# An antibody Fv against Apilactobacillus acetyl-CoA carboxylase

The target is a protein annotated as acetyl-CoA carboxylase from Apilactobacillus, and the sequence used here may be a single domain of it. The site is mostly loops, mixing aromatic and charged side chains, with small contributions from strand and helix.

Target sequence: MTNEQTAQLILERALPLFKRELNVQYRFKVVLDHFDEQFNFYMIRYKPGHITRVTPLHHVRSSWIADLEEILDRINQQLKLTVVFAGFEGIKWNSKNTYIQRPKRDAS

Starting Fv: VH: QVQLVQSGAEVKKPGASVKVSCKAFGYTFTDYYIHWVRQAPGQGLEWVGWIYPNRGITRYAQKFQGRVTMTRDTSISTAYMELSRLRSDDTAVYYCARGLLSGIKSPIAYWGQGTMVTVSS VL: DIQMTQSPSSVSASVGDRVTIACQASQSIDDYLNWYQQRPGKAPQLLIYKASTLQSGVPSRFSGSGSGTDFTLTINSLQPEDFATYYCQQYDFSPLTFGGGTKLEIK

Backbone model:
Amino acid sequence: MTNEQTAQLILERALPLFKRELNVQYRFKVVLDHFDEQFNFYMIRYKPGHITRVTPLHHVRSSWIADLEEILDRINQQLKLTVVFAGFEGIKWNSKNTYIQRPKRDAS
Amino acid sequence: QVQLVQSGAEVKKPGASVKVSCKAFGYTFTDYYIHWVRQAPGQGLEWVGWIYPNRGITRYAQKFQGRVTMTRDTSISTAYMELSRLRSDDTAVYYCARGLLSGIKSPIAYWGQGTMVTVSS
Amino acid sequence: DIQMTQSPSSVSASVGDRVTIACQASQSIDDYLNWYQQRPGKAPQLLIYKASTLQSGVPSRFSGSGSGTDFTLTINSLQPEDFATYYCQQYDFSPLTFGGGTKLEIK
């Protein structure tokens, strides 16, 4: 699948889950899976006083950071959500030399 | 400026183990994958595996699974590759190398000088 | 595993010649292909990554092309220092795999 097709698939799975509700926040979560060498996309639903819900969207079988950049940019053009990153410790964007995930203080 | 400096040549007998070190200079050691690649005399290049020093996560080529262990010591910016149950066809130069970019999928760009490991009876 | 096949295994050429080296992957790797130069007794050096992108400091006489399964390294106007072995290598997925190499010899 192309990056455009991948972004569209993620959107097709995310949009039915996204509902305008009071006190509800949605975020994307992207996990770098080092063993399968892929990006795993999730929708996160936060509502105060309730268990956080995590819905899997797609496993992108690519670990090329520029693919992630393009996929996220295409998604953001249609659905603008905060993205939470996990498993990206020490990893930087290709397009800018900044960390994808904020470094954990006093971790090492 | 990026530099990888490896430990010296080793001569081993069949059945022994060898541990090669790779000390990193000129960059943040924990930010980049370290690959190990070997080359038997007069032959081509063979990928052994990688380690991600930030978390100590490893991946090995299937042929080495169960015989190779890759580790690191982040306090001295050093990666290690240990190969056990050595046999004569493990005789090779072993290179450590760093990716050009951070992240798993990155072209290997910066190479150590190589460590000759000779296995003979 | 993705097998990488290089051809020819060796080539003799003169200074000033144009040399072409081919590399074929056993399955599509898109453009996740590197070319390396290795001089005798030295570590490999990255020449080209992502099939066609020149690494910093590599002379413009080197070029790469291709995508999918078929790739080409071209050296225009061969120089004495280009006398080396050249490897292609896929980095689409682990295990990372190298071609068998092409030895470039001077006539």

Binder residues carry the prefix H: for the heavy chain or L: for the light chain. Residues without a prefix, including H34 and L32, belong to the target. Numbering is sequential along each chain and follows no antibody scheme. Every structure and binding outcome here is predicted, and none is measured. Each mutant is made from the current lead, the best design so far, and compared with it.

## The W64 patch and the E89 edge

The first mutant swaps Y to F at position L:91 in CDR-L3, where the tyrosine rests against W64. The calculation favors it, and it becomes the current lead. Phenylalanine keeps the W64 contact, so the ring appears to be what matters. Dropping the hydroxyl may spare the cost of burying a polar group, though the contacts show no difference.

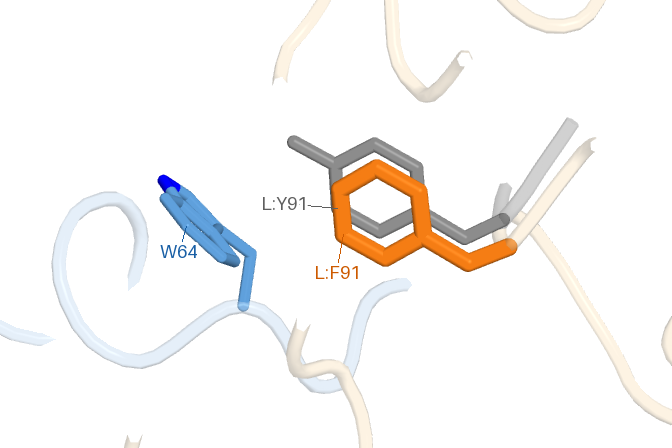
Y to F at position L:91 beside W64, with the old side chain gray, the new one orange and target residues blue. Only one of the repeated predictions is pictured each time, with dashes for its possible hydrogen bonds; a bond that most other predictions lack is treated as absent in the text.

In CDR-H3, K to G at position H:105 removes a lysine that lies against S63 and W64. By the model, this mutant is far less likely to bind, and the lysine stays. No reliable complex is predicted. Glycine offers no side chain for packing and may also loosen the loop.

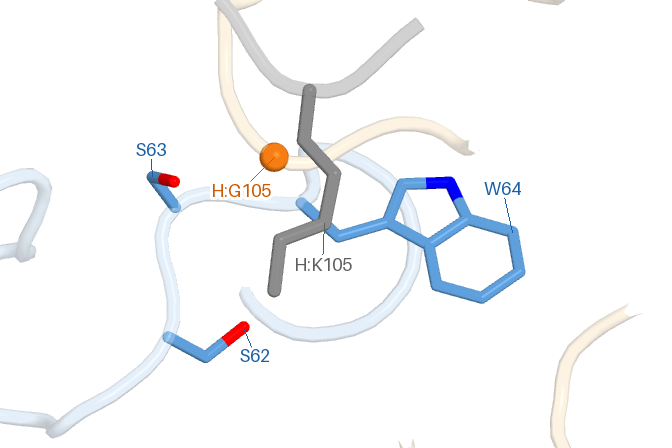
K to G at position H:105, with target S62, S63 and W64.

The swap of N to R at position H:54 changes a CDR-H2 asparagine that touches E89. The predicted chance of binding is about unchanged, so the current lead keeps asparagine. Arginine hydrogen-bonds to the E89 backbone and contacts E89, G90 and P103, but neighboring H:R55 loses its salt bridge to E89. The gain and loss may cancel.

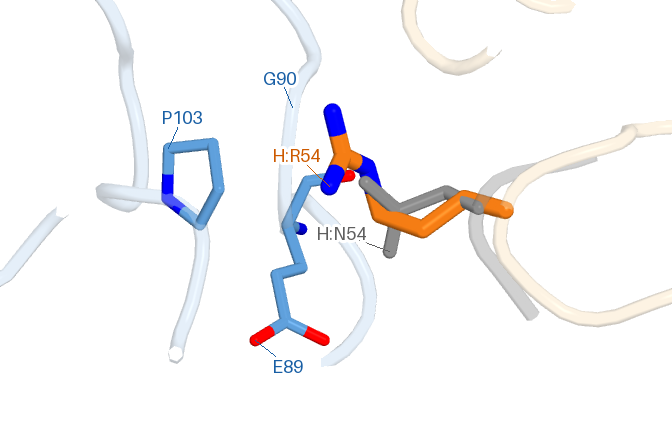
N to R at position H:54, with target E89, G90 and P103.

## CDR-H3 and CDR-L2

The isoleucine replaced in I to Y at position H:104 sits against L32, H34 and E37. The mutant is disfavored by the calculation and set aside. Tyrosine contacts L32, H34 and S62. Salt bridges appear from H:K105 to E37 and from L:D92 to R61, and H:Y52 hydrogen-bonds to the G90 backbone, but H:K105 leaves W64 and H:N54 leaves E89. The large ring seems to rearrange its neighbors at a cost the new polar contacts do not repay.

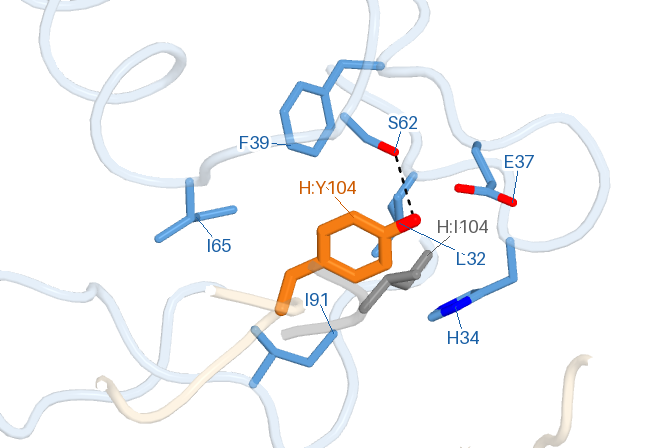
I to Y at position H:104, with target residues including L32, H34, E37 and S62.

In CDR-L2, K to Y at position L:50 replaces another lysine that leans on W64. The calculation strongly disfavors the swap, and it is dropped. The model cannot place the Fv with confidence. One possibility is that a rigid ring does not fit where the flexible lysine chain runs along the tryptophan.

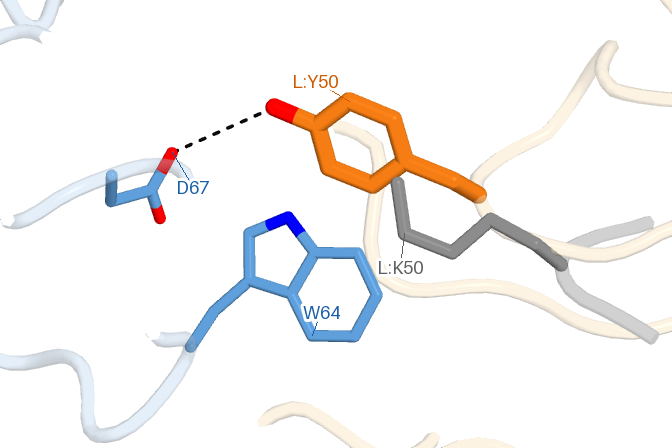
K to Y at position L:50, with target W64 and D67.

G to L at position H:103 adds a side chain to a CDR-H3 residue that only grazes I91. Binding becomes much less likely by the model, so glycine remains. There is no dependable structure to inspect. The loop may lack room for leucine, or may need a backbone shape that glycine adopts more easily.

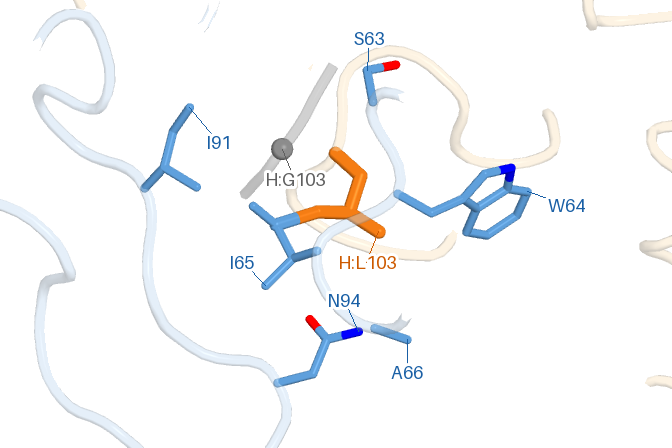
G to L at position H:103, with target residues including S63, W64, I91 and N94.

With I to P at position H:104, the residue changed is again the isoleucine touching L32, H34 and E37. This mutant is more likely to bind, by the model, and becomes the current lead. Proline nestles against L32 and S63. H:W50 now meets H34 and H:R59 packs against F35, while H:D31 loses its salt bridge to K92. A compact ring that restrains the backbone may seat the loop better than bulkier isoleucine or tyrosine does.

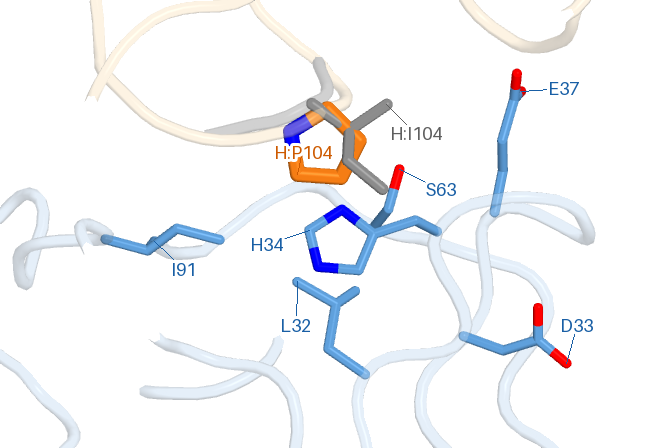
I to P at position H:104, with target residues including L32, H34, E37 and S63.

## Around H34, W64 and K92

In CDR-H1, Y to L at position H:33 replaces a tyrosine that hydrogen-bonds to H34. The mutant is heavily disfavored by the calculation and is not kept. Leucine makes no lasting target contact, and packing is lost between H:W50 and H34, H:P104 and S63, and H:D31 and G90. Gains elsewhere, including the restored H:D31 salt bridge, do not compensate. The tyrosine's reach and hydroxyl probably help position the heavy chain over H34.

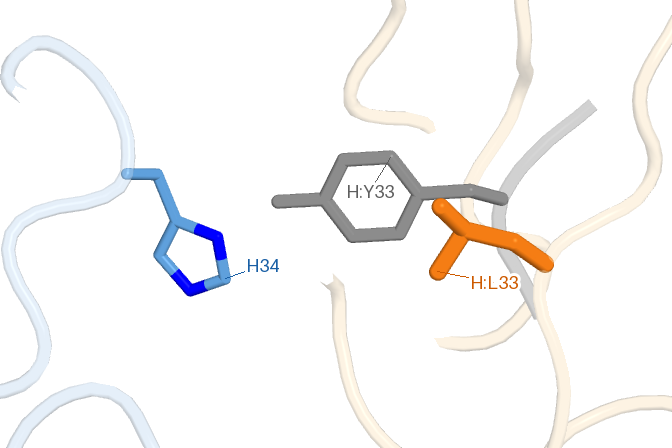
Y to L at position H:33, with target H34.

K to Y at position L:50 comes up again, now with H:P104 present and the lysine still against W64. The model rates it far less likely to bind, and the lysine is retained. Once more no trustworthy complex emerges, which suggests that the trouble with tyrosine does not depend on the change in CDR-H3.

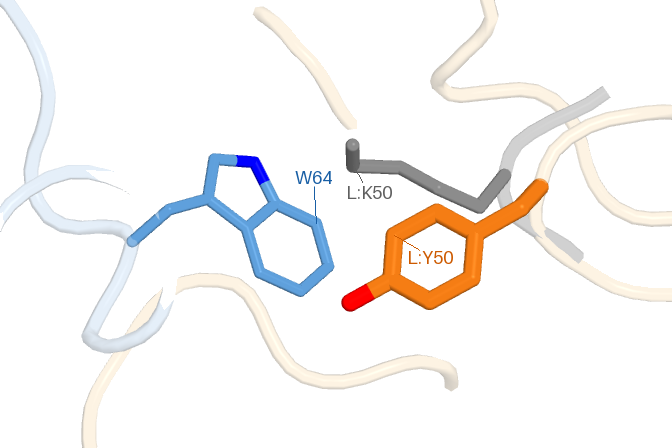
K to Y at position L:50, with target W64.

The swap of S to I at position H:102 alters a CDR-H3 serine that hydrogen-bonds to the K92 backbone. Computed likelihood of binding falls sharply, and serine stays. The bound arrangement is too uncertain to read. Isoleucine has no hydroxyl to offer, and its branched bulk may crowd the target backbone.

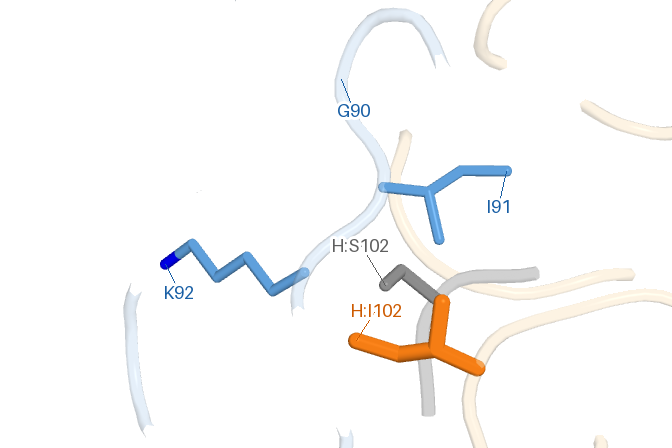
S to I at position H:102, with target G90, I91 and K92.

K to I at position H:105 puts a branched hydrocarbon in place of the lysine lying on S63 and W64. The calculation disfavors it, leaving the current lead as it is. Isoleucine touches E37 instead, while H:Y52 picks up I91 and H:R55 picks up G87. Hydrophobic character alone seems insufficient, perhaps because reaching W64 takes a longer, more flexible chain.

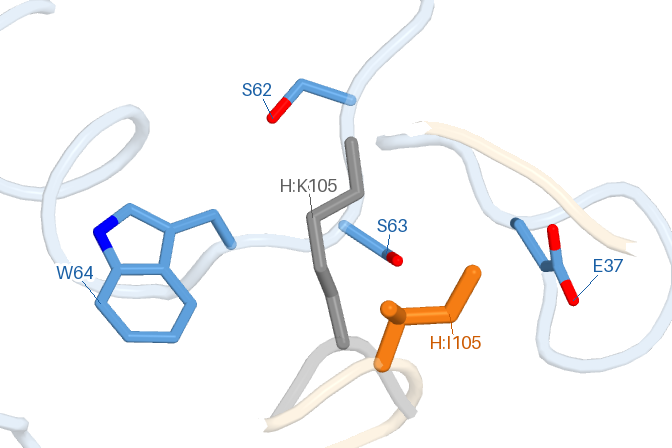
K to I at position H:105, with target E37, S62, S63 and W64.

## CDR-H2 and the other contact loops

N to R at position H:54 is now made on the design carrying L:F91 and H:P104, where the asparagine still touches E89. Here the swap is favored by the calculation, and the mutant becomes the current lead. Arginine hydrogen-bonds to the E89 backbone and lies along E89 and P103, and H:Y52 gains contact with I91. No contact is lost elsewhere this time. H:P104 is the only sequence difference from the earlier attempt, so the value of arginine apparently depends on it.

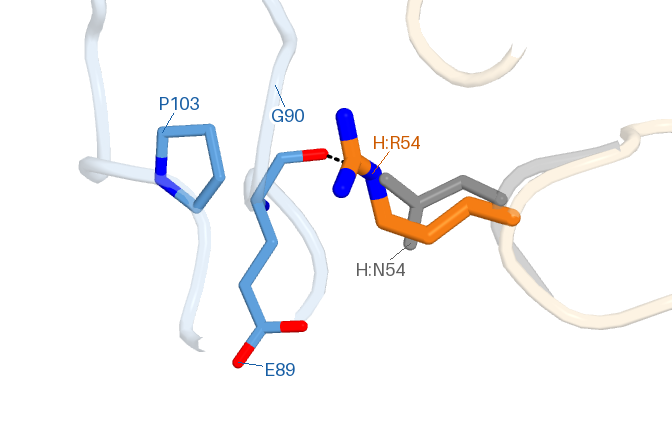
N to R at position H:54, with target E89, G90 and P103.

K to M at position L:50 exchanges the lysine beside W64 for an uncharged chain of similar shape. The model finds it about as likely to bind, and lysine is carried forward. Methionine keeps the W64 contact. Together with the tyrosine mutants, this suggests that a slim, flexible shape matters more here than charge.

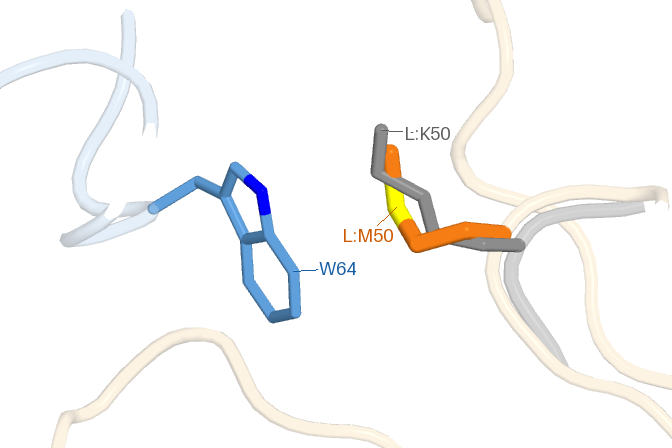
K to M at position L:50, with target W64.

In CDR-H1, Y to Q at position H:32 replaces a tyrosine that just brushes K92. The calculation shows no real preference, so the current lead stands. Glutamine has no persistent target contact, although H:S102 now packs against K92. This position probably contributes little directly.

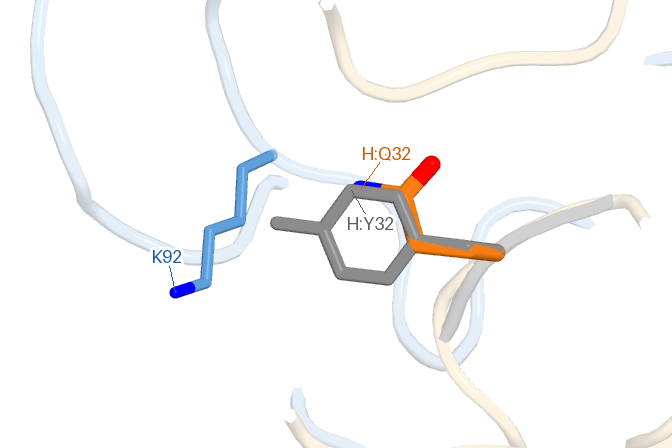
Y to Q at position H:32, with target K92.

K to Y at position H:105 brings an aromatic ring to the spot where lysine meets S63 and W64. By the model, binding is much less likely, and the swap is discarded. Tyrosine turns to E37, touching it and hydrogen-bonding to it. H:Y52 loses I91, L:F93 loses R61, and the L:S94 backbone loses its hydrogen bond to E37. As with isoleucine, E37 looks a poor trade for S63 and W64, and the larger ring may also displace CDR-L3.

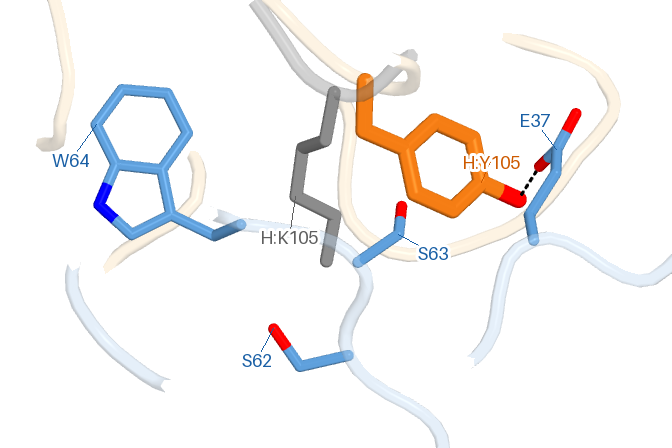
K to Y at position H:105, with target E37, S62, S63 and W64.

In CDR-L3, F to R at position L:93 changes a phenylalanine resting on R61. The prediction hardly moves, and phenylalanine stays. Arginine finds no stable partner on the target, and the backbone hydrogen bond from L:S94 to E37 disappears. These contacts appear dispensable, so their loss alone is unlikely to explain the preceding mutant.

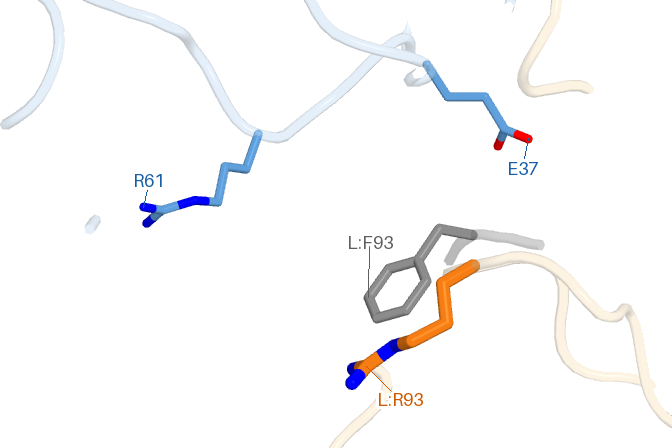
F to R at position L:93, with target E37 and R61.

D to F at position H:31 replaces a CDR-H1 aspartate that touches G90 and Y99 and hydrogen-bonds to Y99. The mutant is strongly disfavored by the calculation and is not adopted. Phenylalanine contacts G90, Y99 and P103, but the hydrogen bond to Y99 is gone. H:S102 gains a hydrogen bond to the G90 backbone, while H:Y52 and H:R54 lose theirs to the E89 backbone and H:Y52 leaves I91. The ring probably pushes CDR-H2 out of register.

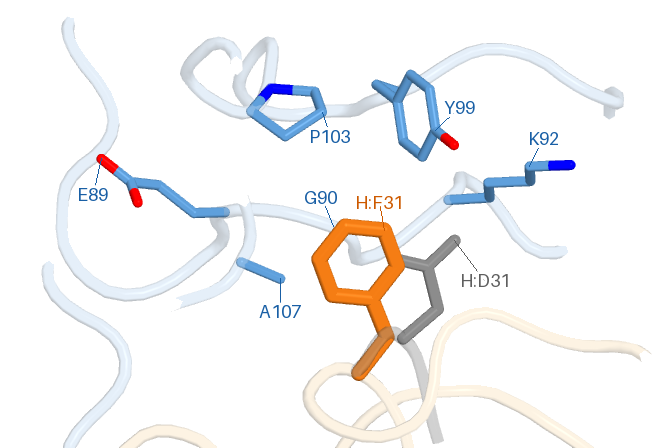
D to F at position H:31, with target residues including E89, G90, Y99 and P103.

## The whole interface

The best design overall combines Y to F at position L:91, I to P at position H:104 and N to R at position H:54. By the model it is far more likely to bind than the starting Fv, and its interface is predicted with confidence.

Final Fv: VH: QVQLVQSGAEVKKPGASVKVSCKAFGYTFTDYYIHWVRQAPGQGLEWVGWIYPRRGITRYAQKFQGRVTMTRDTSISTAYMELSRLRSDDTAVYYCARGLLSGPKSPIAYWGQGTMVTVSS VL: DIQMTQSPSSVSASVGDRVTIACQASQSIDDYLNWYQQRPGKAPQLLIYKASTLQSGVPSRFSGSGSGTDFTLTINSLQPEDFATYYCQQFDFSPLTFGGGTKLEIK

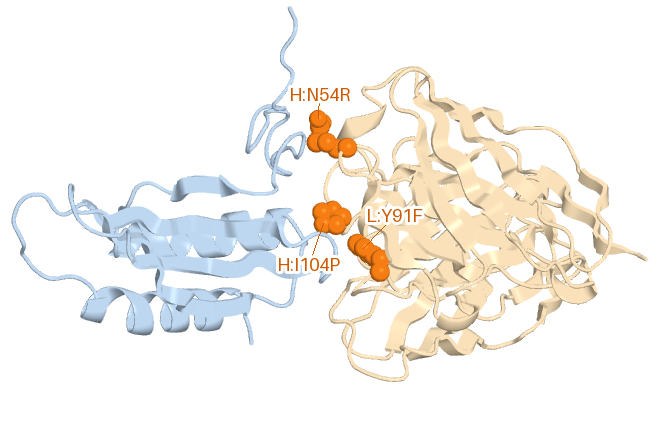
The final complex, with the target pale blue, the binder pale orange and side chains that differ from the start as orange spheres.

## What the target wants from a binder

The predictions favor enclosing W64 with rings and aliphatic chains, supplied by H:L101, H:K105, H:P107, L:Y32, L:K50 and L:F91. They prefer phenylalanine to tyrosine at L:91, and lysine to glycine, isoleucine or tyrosine at H:105. At L:50 they accept flexible lysine or methionine but disfavor tyrosine.

In the middle of CDR-H3, the calculation favors compact residues: serine at H:102 for the K92 backbone, glycine at H:103, and proline at H:104 against L32 and S63.

Elsewhere it favors side chains that can hydrogen-bond: tyrosine at H:33 for H34, aspartate at H:31 for Y99 and, with H:P104 present, arginine at H:54 for the E89 backbone. H:W50, H:R59 and L:S94 engage E37 in the final model, though no swap tests them. H:32 and L:93 tolerate the polar replacements tried.

The main things to avoid, by these predictions, are added bulk in CDR-H3 and hydrophobic replacements for the hydrogen-bonding residues, even when new contacts appear in exchange.